Side-chain substitutions in a minibinder directed at Skp

One lysine of the gammaproteobacterial chaperone Skp played a double role at the modelled binding site, lying against a phenylalanine of an 80-residue minibinder while pairing its charge with the binder's aspartates. All structures and binding effects described here, however plausible, were computed rather than measured.

The target sequence was: MLKRLAVFMGLLMISQLSQAEIKIGVVNIPLLMANAPQAAEAKKRLEKEFSPKDKQLVAQQKGIKNLEERLSRDGLTMTESKKRDLEREIISKRRDAQRAQQEFKEDFSIRRNEELGKMQNRIIEAVKALAEEGDYDLLLTEGVIHASDKVDVTDKVQAKLSTMP

The starting binder was: DDDDDDEAAGAFFQMAFLAAEYIKENGNEEIYREFMEIFEEEAEDMLLNADDDDVDEVISAYLDFKFDFDLYFYAQQQQQ

Backbone model:
């Protein structure tokens, strides 16, 4: 009698342990960054900042192209002095444009990285808020080859991002 | 109807979009850098040939594409 009761109690305890579940979610961070409302605002700020600079670079390159075409077309009929002045002008403008292009690339990279860093922090805040509200034990973001729609919480994090400043 | 002059910018960005989708699935940082060098060169050539009235629109599309594509790959690098 006592041995059978102990075995029964042990089976009940094993059954209770097997019912413990961990709540896991999967989050696609790259997709969230691409679709976050904050991405649209970052894009607008970068376009406002860099569009005039890129327009200046384009104007420089068009100016150089025009001078090069003039040299190619009319160079043999120019005076030696005028040809020399044109050649010097082209060389000088190429160097200026090359410097401006390099500065543009560096400045854009710095500003882009600043904006991406701000966006990442906002996404982390949204993920943590979702984890707390949904009682998630673990939220995975990388190294996930497959996740069913049931565990994929990317849309829920997206919704939280839309309510954040 | 299939004139290169009026539709060249649209065709360029459509091709760039298709290449970006391929690189997202099959690429790495090296393929990304190779693509961006090609994209930058082709965008510059397109801007040199654009009318002054169209330059602002082409620049906006260029910066928009560059940000969206960079964003996707940059986010993946931060996960490592």
């Amino acid at each position: 009698m006592l041995k059978r009761l102990a075995v029964f109690m042990g089976l009940l305890m094993i059954s209770q342990l097997s019912q413990a579940e961990i709540k896991i979610g999967v989050v696609n961070i790259p997709l969230l960054m691409a679709n976050a409302p904050q991405a649209a605002e970052a894009k607008k700020r970068l376009e406002k900042e860099f569009s005039p600079k890129d327009k200046q670079l384009v104007a420089q390159q068009k100016g150089i192209k025009n001078l090069e075409e003039r040299l190619s077309r009319d160079g043999l009929t120019m005076t030696e002095s005028k040809k020399r002045d044109l050649e010097r002008e082209i060389i000088s403008k190429r160097r200026d444009a090359q410097r401006a292009q390099q500065e543009f690339k560096e400045d854009f990279s710095i500003r882009r990285n600043e904006e991406l860093g701000k966006m990442q922090n906002r996404i982390i805040e949204a993920v943590k808020a979702l984890a707390e509200e949904g009682d998630y034990d673990l939220l995975l973001t990388e190294g996930v080859i497959h996740a069913s729609d049931k565990v994929d919480v990317t849309d829920k994090v997206q919704a939280k991002l839309s309510t954040m400043p | 109807d299939d004139d290169d002059d009026d539709e060249a910018a649209g065709a360029f960005f459509q091709m760039a979009f298709l290449a970006a989708e391929y690189i997202k699935e099959n690429g790495n940082e090296e393929i990304y850098r190779e693509f961006m060098e090609i994209f930058e060169e082709e965008a510059e050539d397109m801007l040199l040939n654009a009318d002054d009235d169209d330059v602002d629109e082409v620049i906006s599309a260029y910066l928009d594409f560059k940000f969206d594509f960079d964003l996707y790959f940059y986010a993946q690098q931060q996960q490592q």

That lysine, target K43, met F67, D64 and D68 on the binder's third helix. The same helix laid I59, L63, L71 and A75 along the target, while L47 and L48 of the second helix rested on target V58 and Q61. Each mutant was made from the running best and compared with it.

Introducing D51S/S60K into the binder increased its predicted affinity for the target. On the third helix, S60 had only grazed target E47, whereas K60 formed a salt bridge with it, although binder D64 lost its bridge to target K43. Loop residue S51 merely brushed target K62. The new charge pair offered the simplest explanation, but neither substitution was tested alone. Both were carried forward.

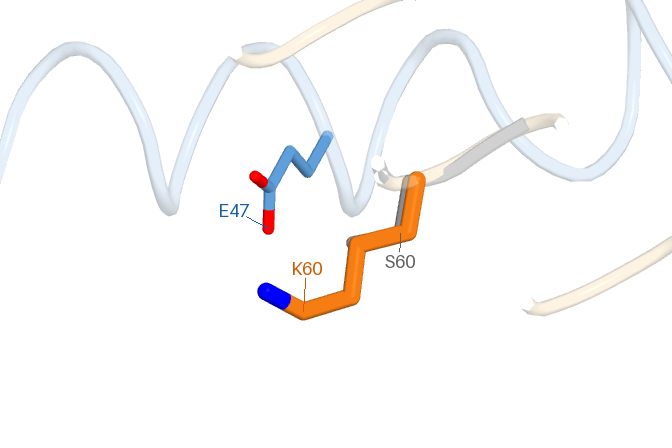
S60K beside target E47, with the old side chain in gray, the new one in orange and target residues in blue. Dashes in these pictures mark polar contacts in a single prediction; a bond that most other predictions lack is treated as absent in the text.

With Q78L came an improvement in predicted binding, and the substitution was kept. Near the end of the third helix, leucine lay against target Q120 as glutamine had, while binder F67 lost contact with target A39. A nonpolar side chain may have suited this edge of the site, but the contacts did not explain the gain.

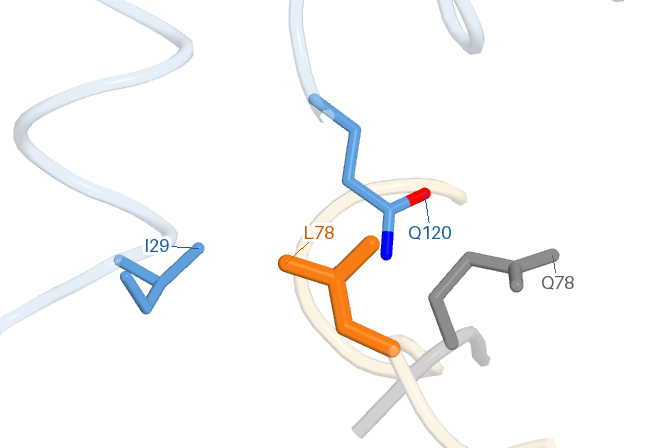
Q78L with target I29 and Q120.

E44L/L63F/F67Y was predicted to disfavor complex formation strongly. On the second helix, position 44 traded a hydrogen bond to target Q101 for contact with target Q61. On the third, F63 gained target L46 but lost F50 and S51, and Y67 lost target A42 and L116. Extra bulk and a hydroxyl may have fitted this largely nonpolar stretch poorly, though the effects could not be separated.

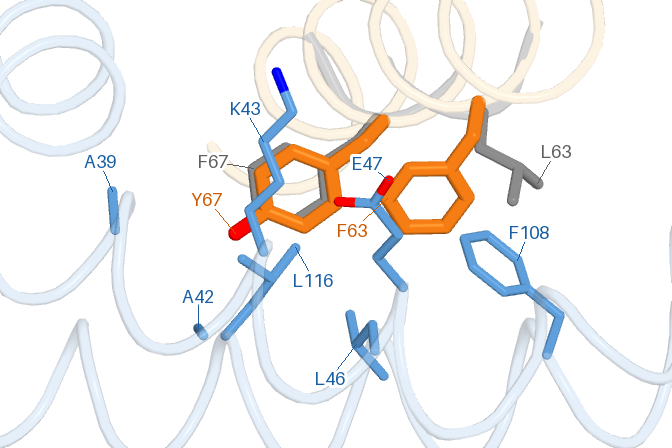
F67Y and L63F among target A39, A42, K43, L46, E47, F108 and L116.

Predicted affinity after E44L/L47D/I59Y was greatly reduced. Binder E44 had hydrogen-bonded to target Q101, L47 had covered target V58, and I59 had fitted against target S51, D54 and K55. The mutant could not be placed reliably, so its contacts were unknown. A charge facing valine and a large ring in the isoleucine's place were both plausible liabilities.

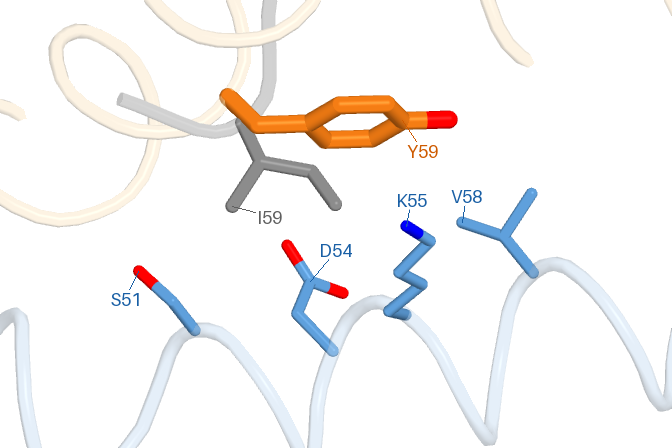
I59Y with target S51, D54, K55 and V58, the mutant laid onto the earlier design's pose.

Introducing E40Y/D56A/Q76I sharply decreased the binder's computed affinity. D56 on the third helix had formed a salt bridge with target K55, whereas E40 and Q76 had only skimmed target K105 and P30. Alanine could not preserve that bridge, but with no dependable model of the complex, the cause remained uncertain.

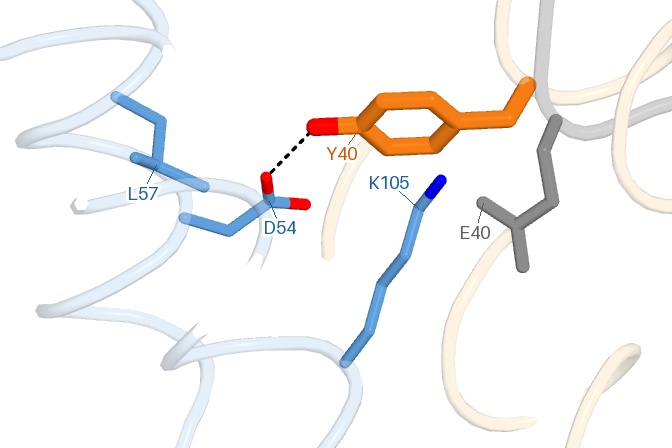
E40Y with target D54, L57 and K105.

A19E/Q79K brought a decline in predicted binding. Position 19, on the first helix, had no lasting target contact as either residue. Near the binder's C-terminus, K79 reached target P30, which Q79 had not steadily touched in the running best. This added contact did not account for the decline.

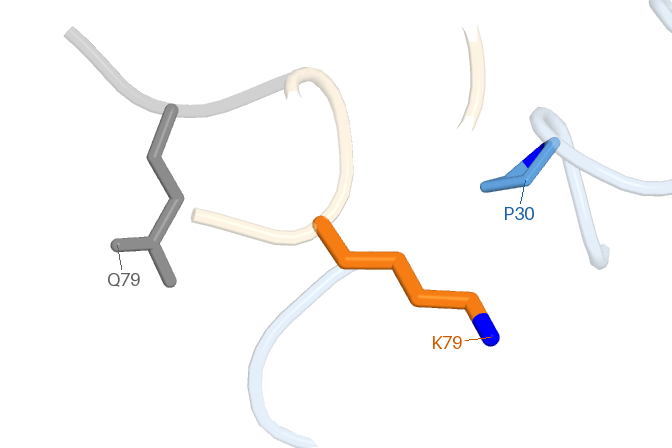
Q79K beside target P30, the old binder laid onto the new pose.

F73M/A75I likely favored complex formation, according to the prediction, and became the running best. Both positions lay on the third helix, but 73 made no steady target contact before or after. I75 kept the alanine's contacts with target P30 and M33 and extended to A34, while binder L71 and L78 lost their packing against target M33 and Q120, respectively. Fuller coverage of this nonpolar patch probably helped, although a contribution from M73 could not be excluded.

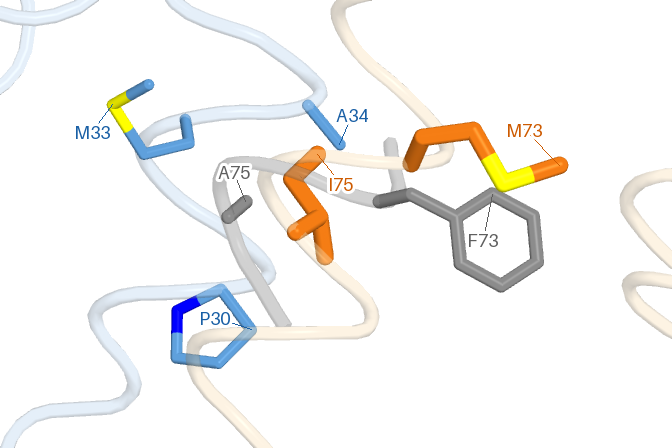
A75I and F73M with target P30, M33 and A34.

Modelled affinity after D64S was essentially unchanged. The aspartate, midway along the third helix, had sat near the like charge of target E47. Serine removed that pairing and hydrogen-bonded to target K43, and binder V55 came against target K55. These apparently favorable changes yielded no clear benefit, and the mutant was not kept.

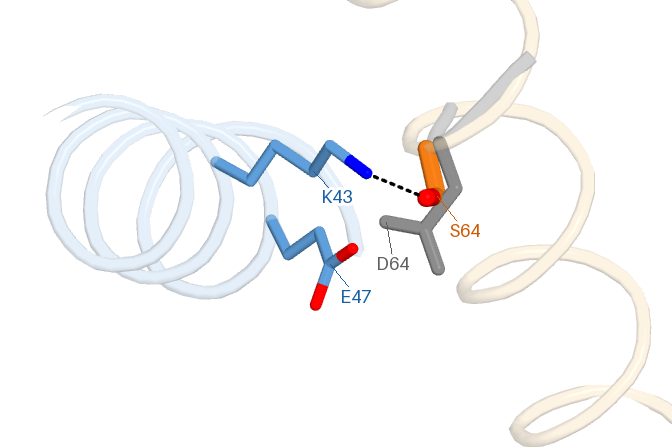
D64S with target K43 and E47.

Introducing L71F/L78P greatly decreased predicted affinity. Binder L71 had rested on target L116, and F71 additionally reached target M33, A34, A39 and M119. However, binder F67 lost target L116, and P78 gave up the leucine's light contacts. Proline, which lacks a backbone amide hydrogen, may have disrupted the third helix, or the new ring may have displaced its neighbor.

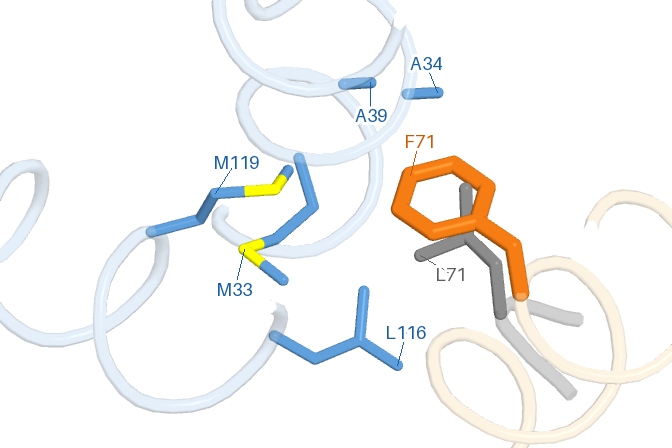
L71F among target M33, A34, A39, L116 and M119.

With L63Y/Y74M came a steep decline in computed binding. Binder L63 had lain against target F50 and S51; tyrosine left S51, reached target F104 and F108, and hydrogen-bonded to target D54. M74 retained target M33 and L116 but lost the tyrosine's hydrogen bond to target Q120. Both aromatic replacements at 63 had thus lost S51 and fared badly, suggesting that leucine fitted better, though neither was tested alone.

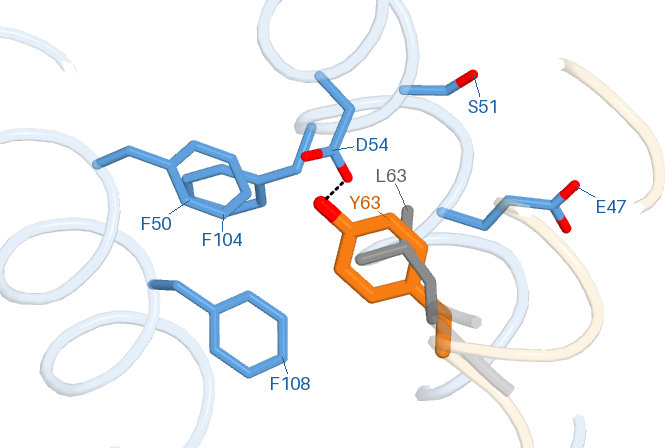
L63Y with target E47, F50, S51, D54, F104 and F108.

L47G/Q79K was expected to disfavor complex formation strongly. Binder L47 had covered target V58 and Q79 had by then settled against target P30, but the mutant had no trustworthy placement. Glycine removed a nonpolar side chain and may have loosened the second helix. Q79K had also appeared in an earlier weaker mutant and could have shared responsibility.

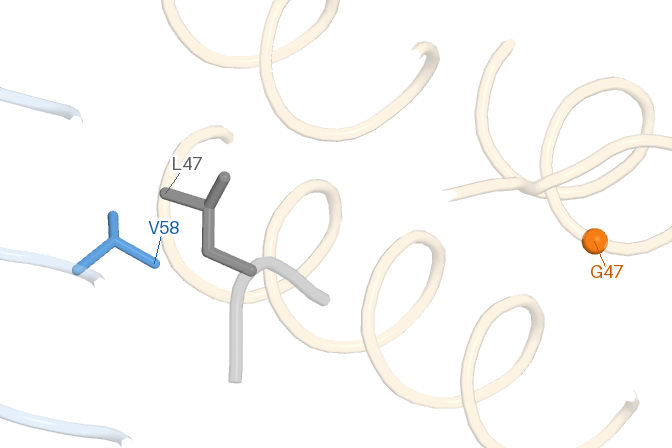
L47G beside target V58, the mutant laid onto the earlier design's pose.

Predicted affinity after K24R was reduced. Neither lysine nor arginine at this first-helix position made steady contact with the target, so the interface offered no explanation for the cost of this conservative change.

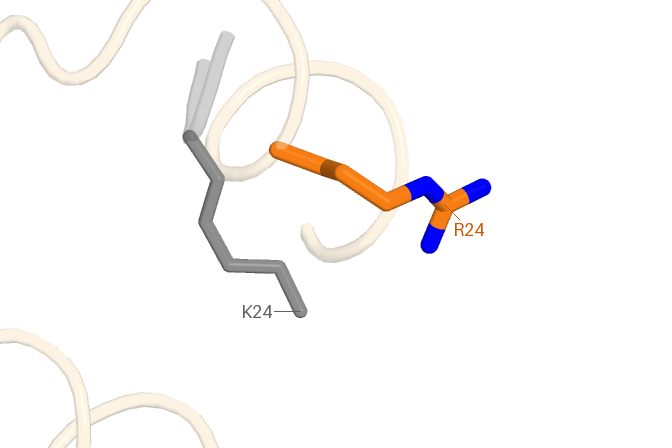
K24R, the old binder laid onto the new pose, with no target residue near enough to draw.

Introducing L48F/K60L markedly decreased modelled affinity. Binder L48 had nestled against target Q61 and K62, and K60 had paired with target E47. No reliable arrangement emerged for the mutant. Leucine at 60 could not form the salt bridge, and a rigid ring at 48 may have been hard to accommodate.

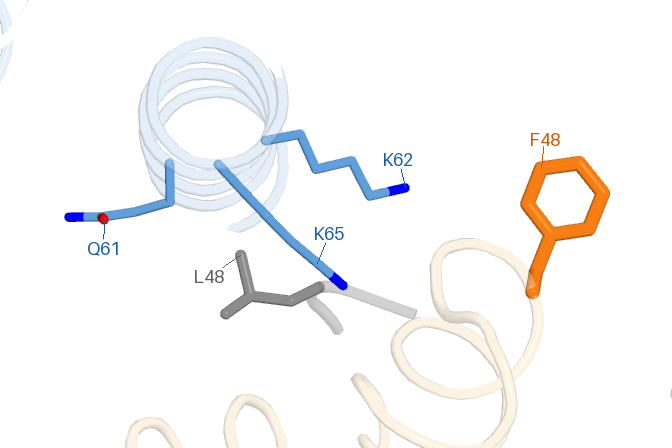
L48F with target Q61, K62 and K65, the mutant laid onto the earlier design's pose.

L47D alone brought a large decline in predicted binding. The leucine's contact with target V58 vanished, aspartate found no steady partner, and binder A50 in the adjoining loop lost its backbone hydrogen bond to target K62. This suggested that L47 anchored the end of the second helix through nonpolar packing, consistent with the earlier mutants containing aspartate or glycine there.

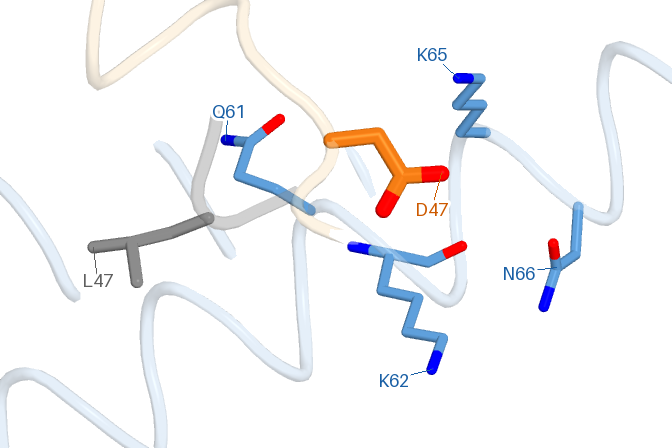
L47D with target Q61, K62, K65 and N66, the old binder laid onto the new pose.

K66Q likely left complex formation about the same, as modelled, and was not retained. On the third helix, K66 had leaned on target F108 near the like charge of target R112. Glutamine touched both without that repulsion, and binder L63, F67 and L71 gained contacts. The charge proximity therefore seemed to have cost little.

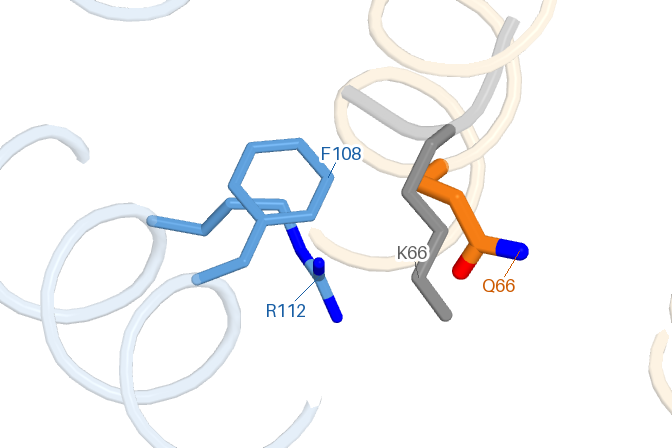
K66Q with target F108 and R112.

Computed affinity after L48M/K66R was reduced. M48 kept the leucine's contacts with target Q61 and K62 and added K65, but binder N49 lost its hydrogen bond to that same K65. R66, like lysine, lay on target F108 close to R112. The lost hydrogen bond may have mattered, although the substitutions were not separated.

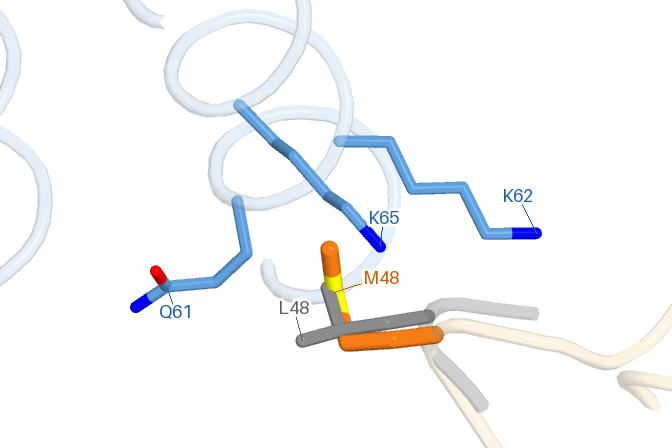
L48M with target Q61, K62 and K65.

Introducing I38R/Y62R/D64S increased predicted affinity, and all three substitutions were kept. On the third helix, Y62 had scarcely reached target D54, whereas R62 formed a salt bridge with it. S64 again replaced a like charge near target E47 with a hydrogen bond to target K43, and binder I59 gained target V58. Position 38, on the second helix, made no steady target contact. Because D64S alone had been neutral, the new salt bridge was a plausible source of the gain, though R38 or the combination could have contributed.

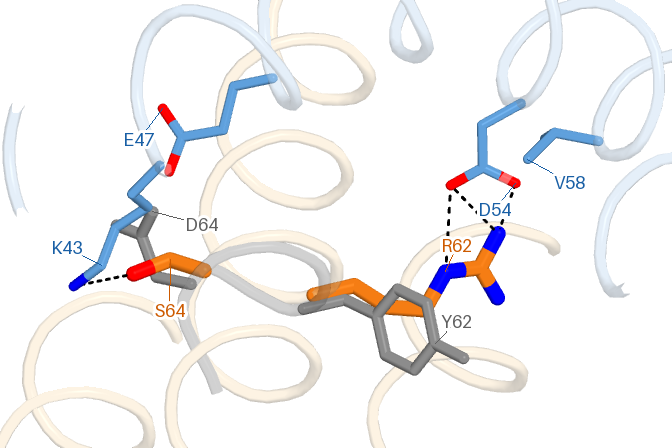
D64S and Y62R with target K43, E47, D54 and V58.

This mutant was the best design overall, carrying I38R/D51S/S60K/Y62R/D64S/F73M/A75I/Q78L. It was predicted to bind far better than the starting binder, with a confidently modelled interface.

Its sequence was: DDDDDDEAAGAFFQMAFLAAEYIKENGNEEIYREFMERFEEEAEDMLLNASDDDVDEVIKARLSFKFDFDLYMYIQQLQQ

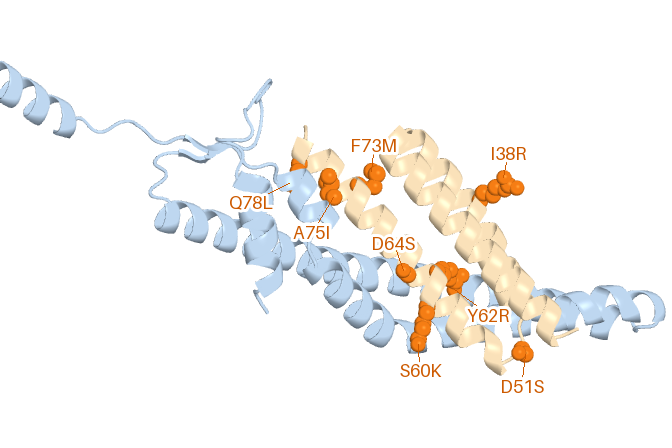
The whole final complex, with the target in pale blue, the binder in pale orange and side chains that differ from the start as orange spheres.

Taken together, the predictions favored a binder with a long nonpolar face of well-matched side chains. Binder L47 against target V58 had the most direct support. Along the third helix, the favored design kept aliphatic I59 and L63 around target F50 to V58, F67 against target A42, K43 and L46, L71 on target L116, and I75 over target P30, M33 and A34, with Y74 hydrogen-bonded to target Q120. Complementary polar residues bordered this face: binder D56, D68 and D70 met target K55, K43 and R112, binder R62 met target D54, and binder N49 and the A50 backbone hydrogen-bonded to target K65 and K62. Lysine at binder position 60 was also retained, although its bridge to target E47 was absent from the final model.

The predictions disfavored aspartate at binder position 47 most clearly. With the caution due to combined substitutions, they also argued against glycine there, aromatic rings at 48, 59, 63 or 71, tyrosine at 67, proline at 78, and removal of the charges at 56 and 60. Additional contacts did not by themselves improve predicted binding, which tended to benefit from modest nonpolar extension and complementary charge around an intact core.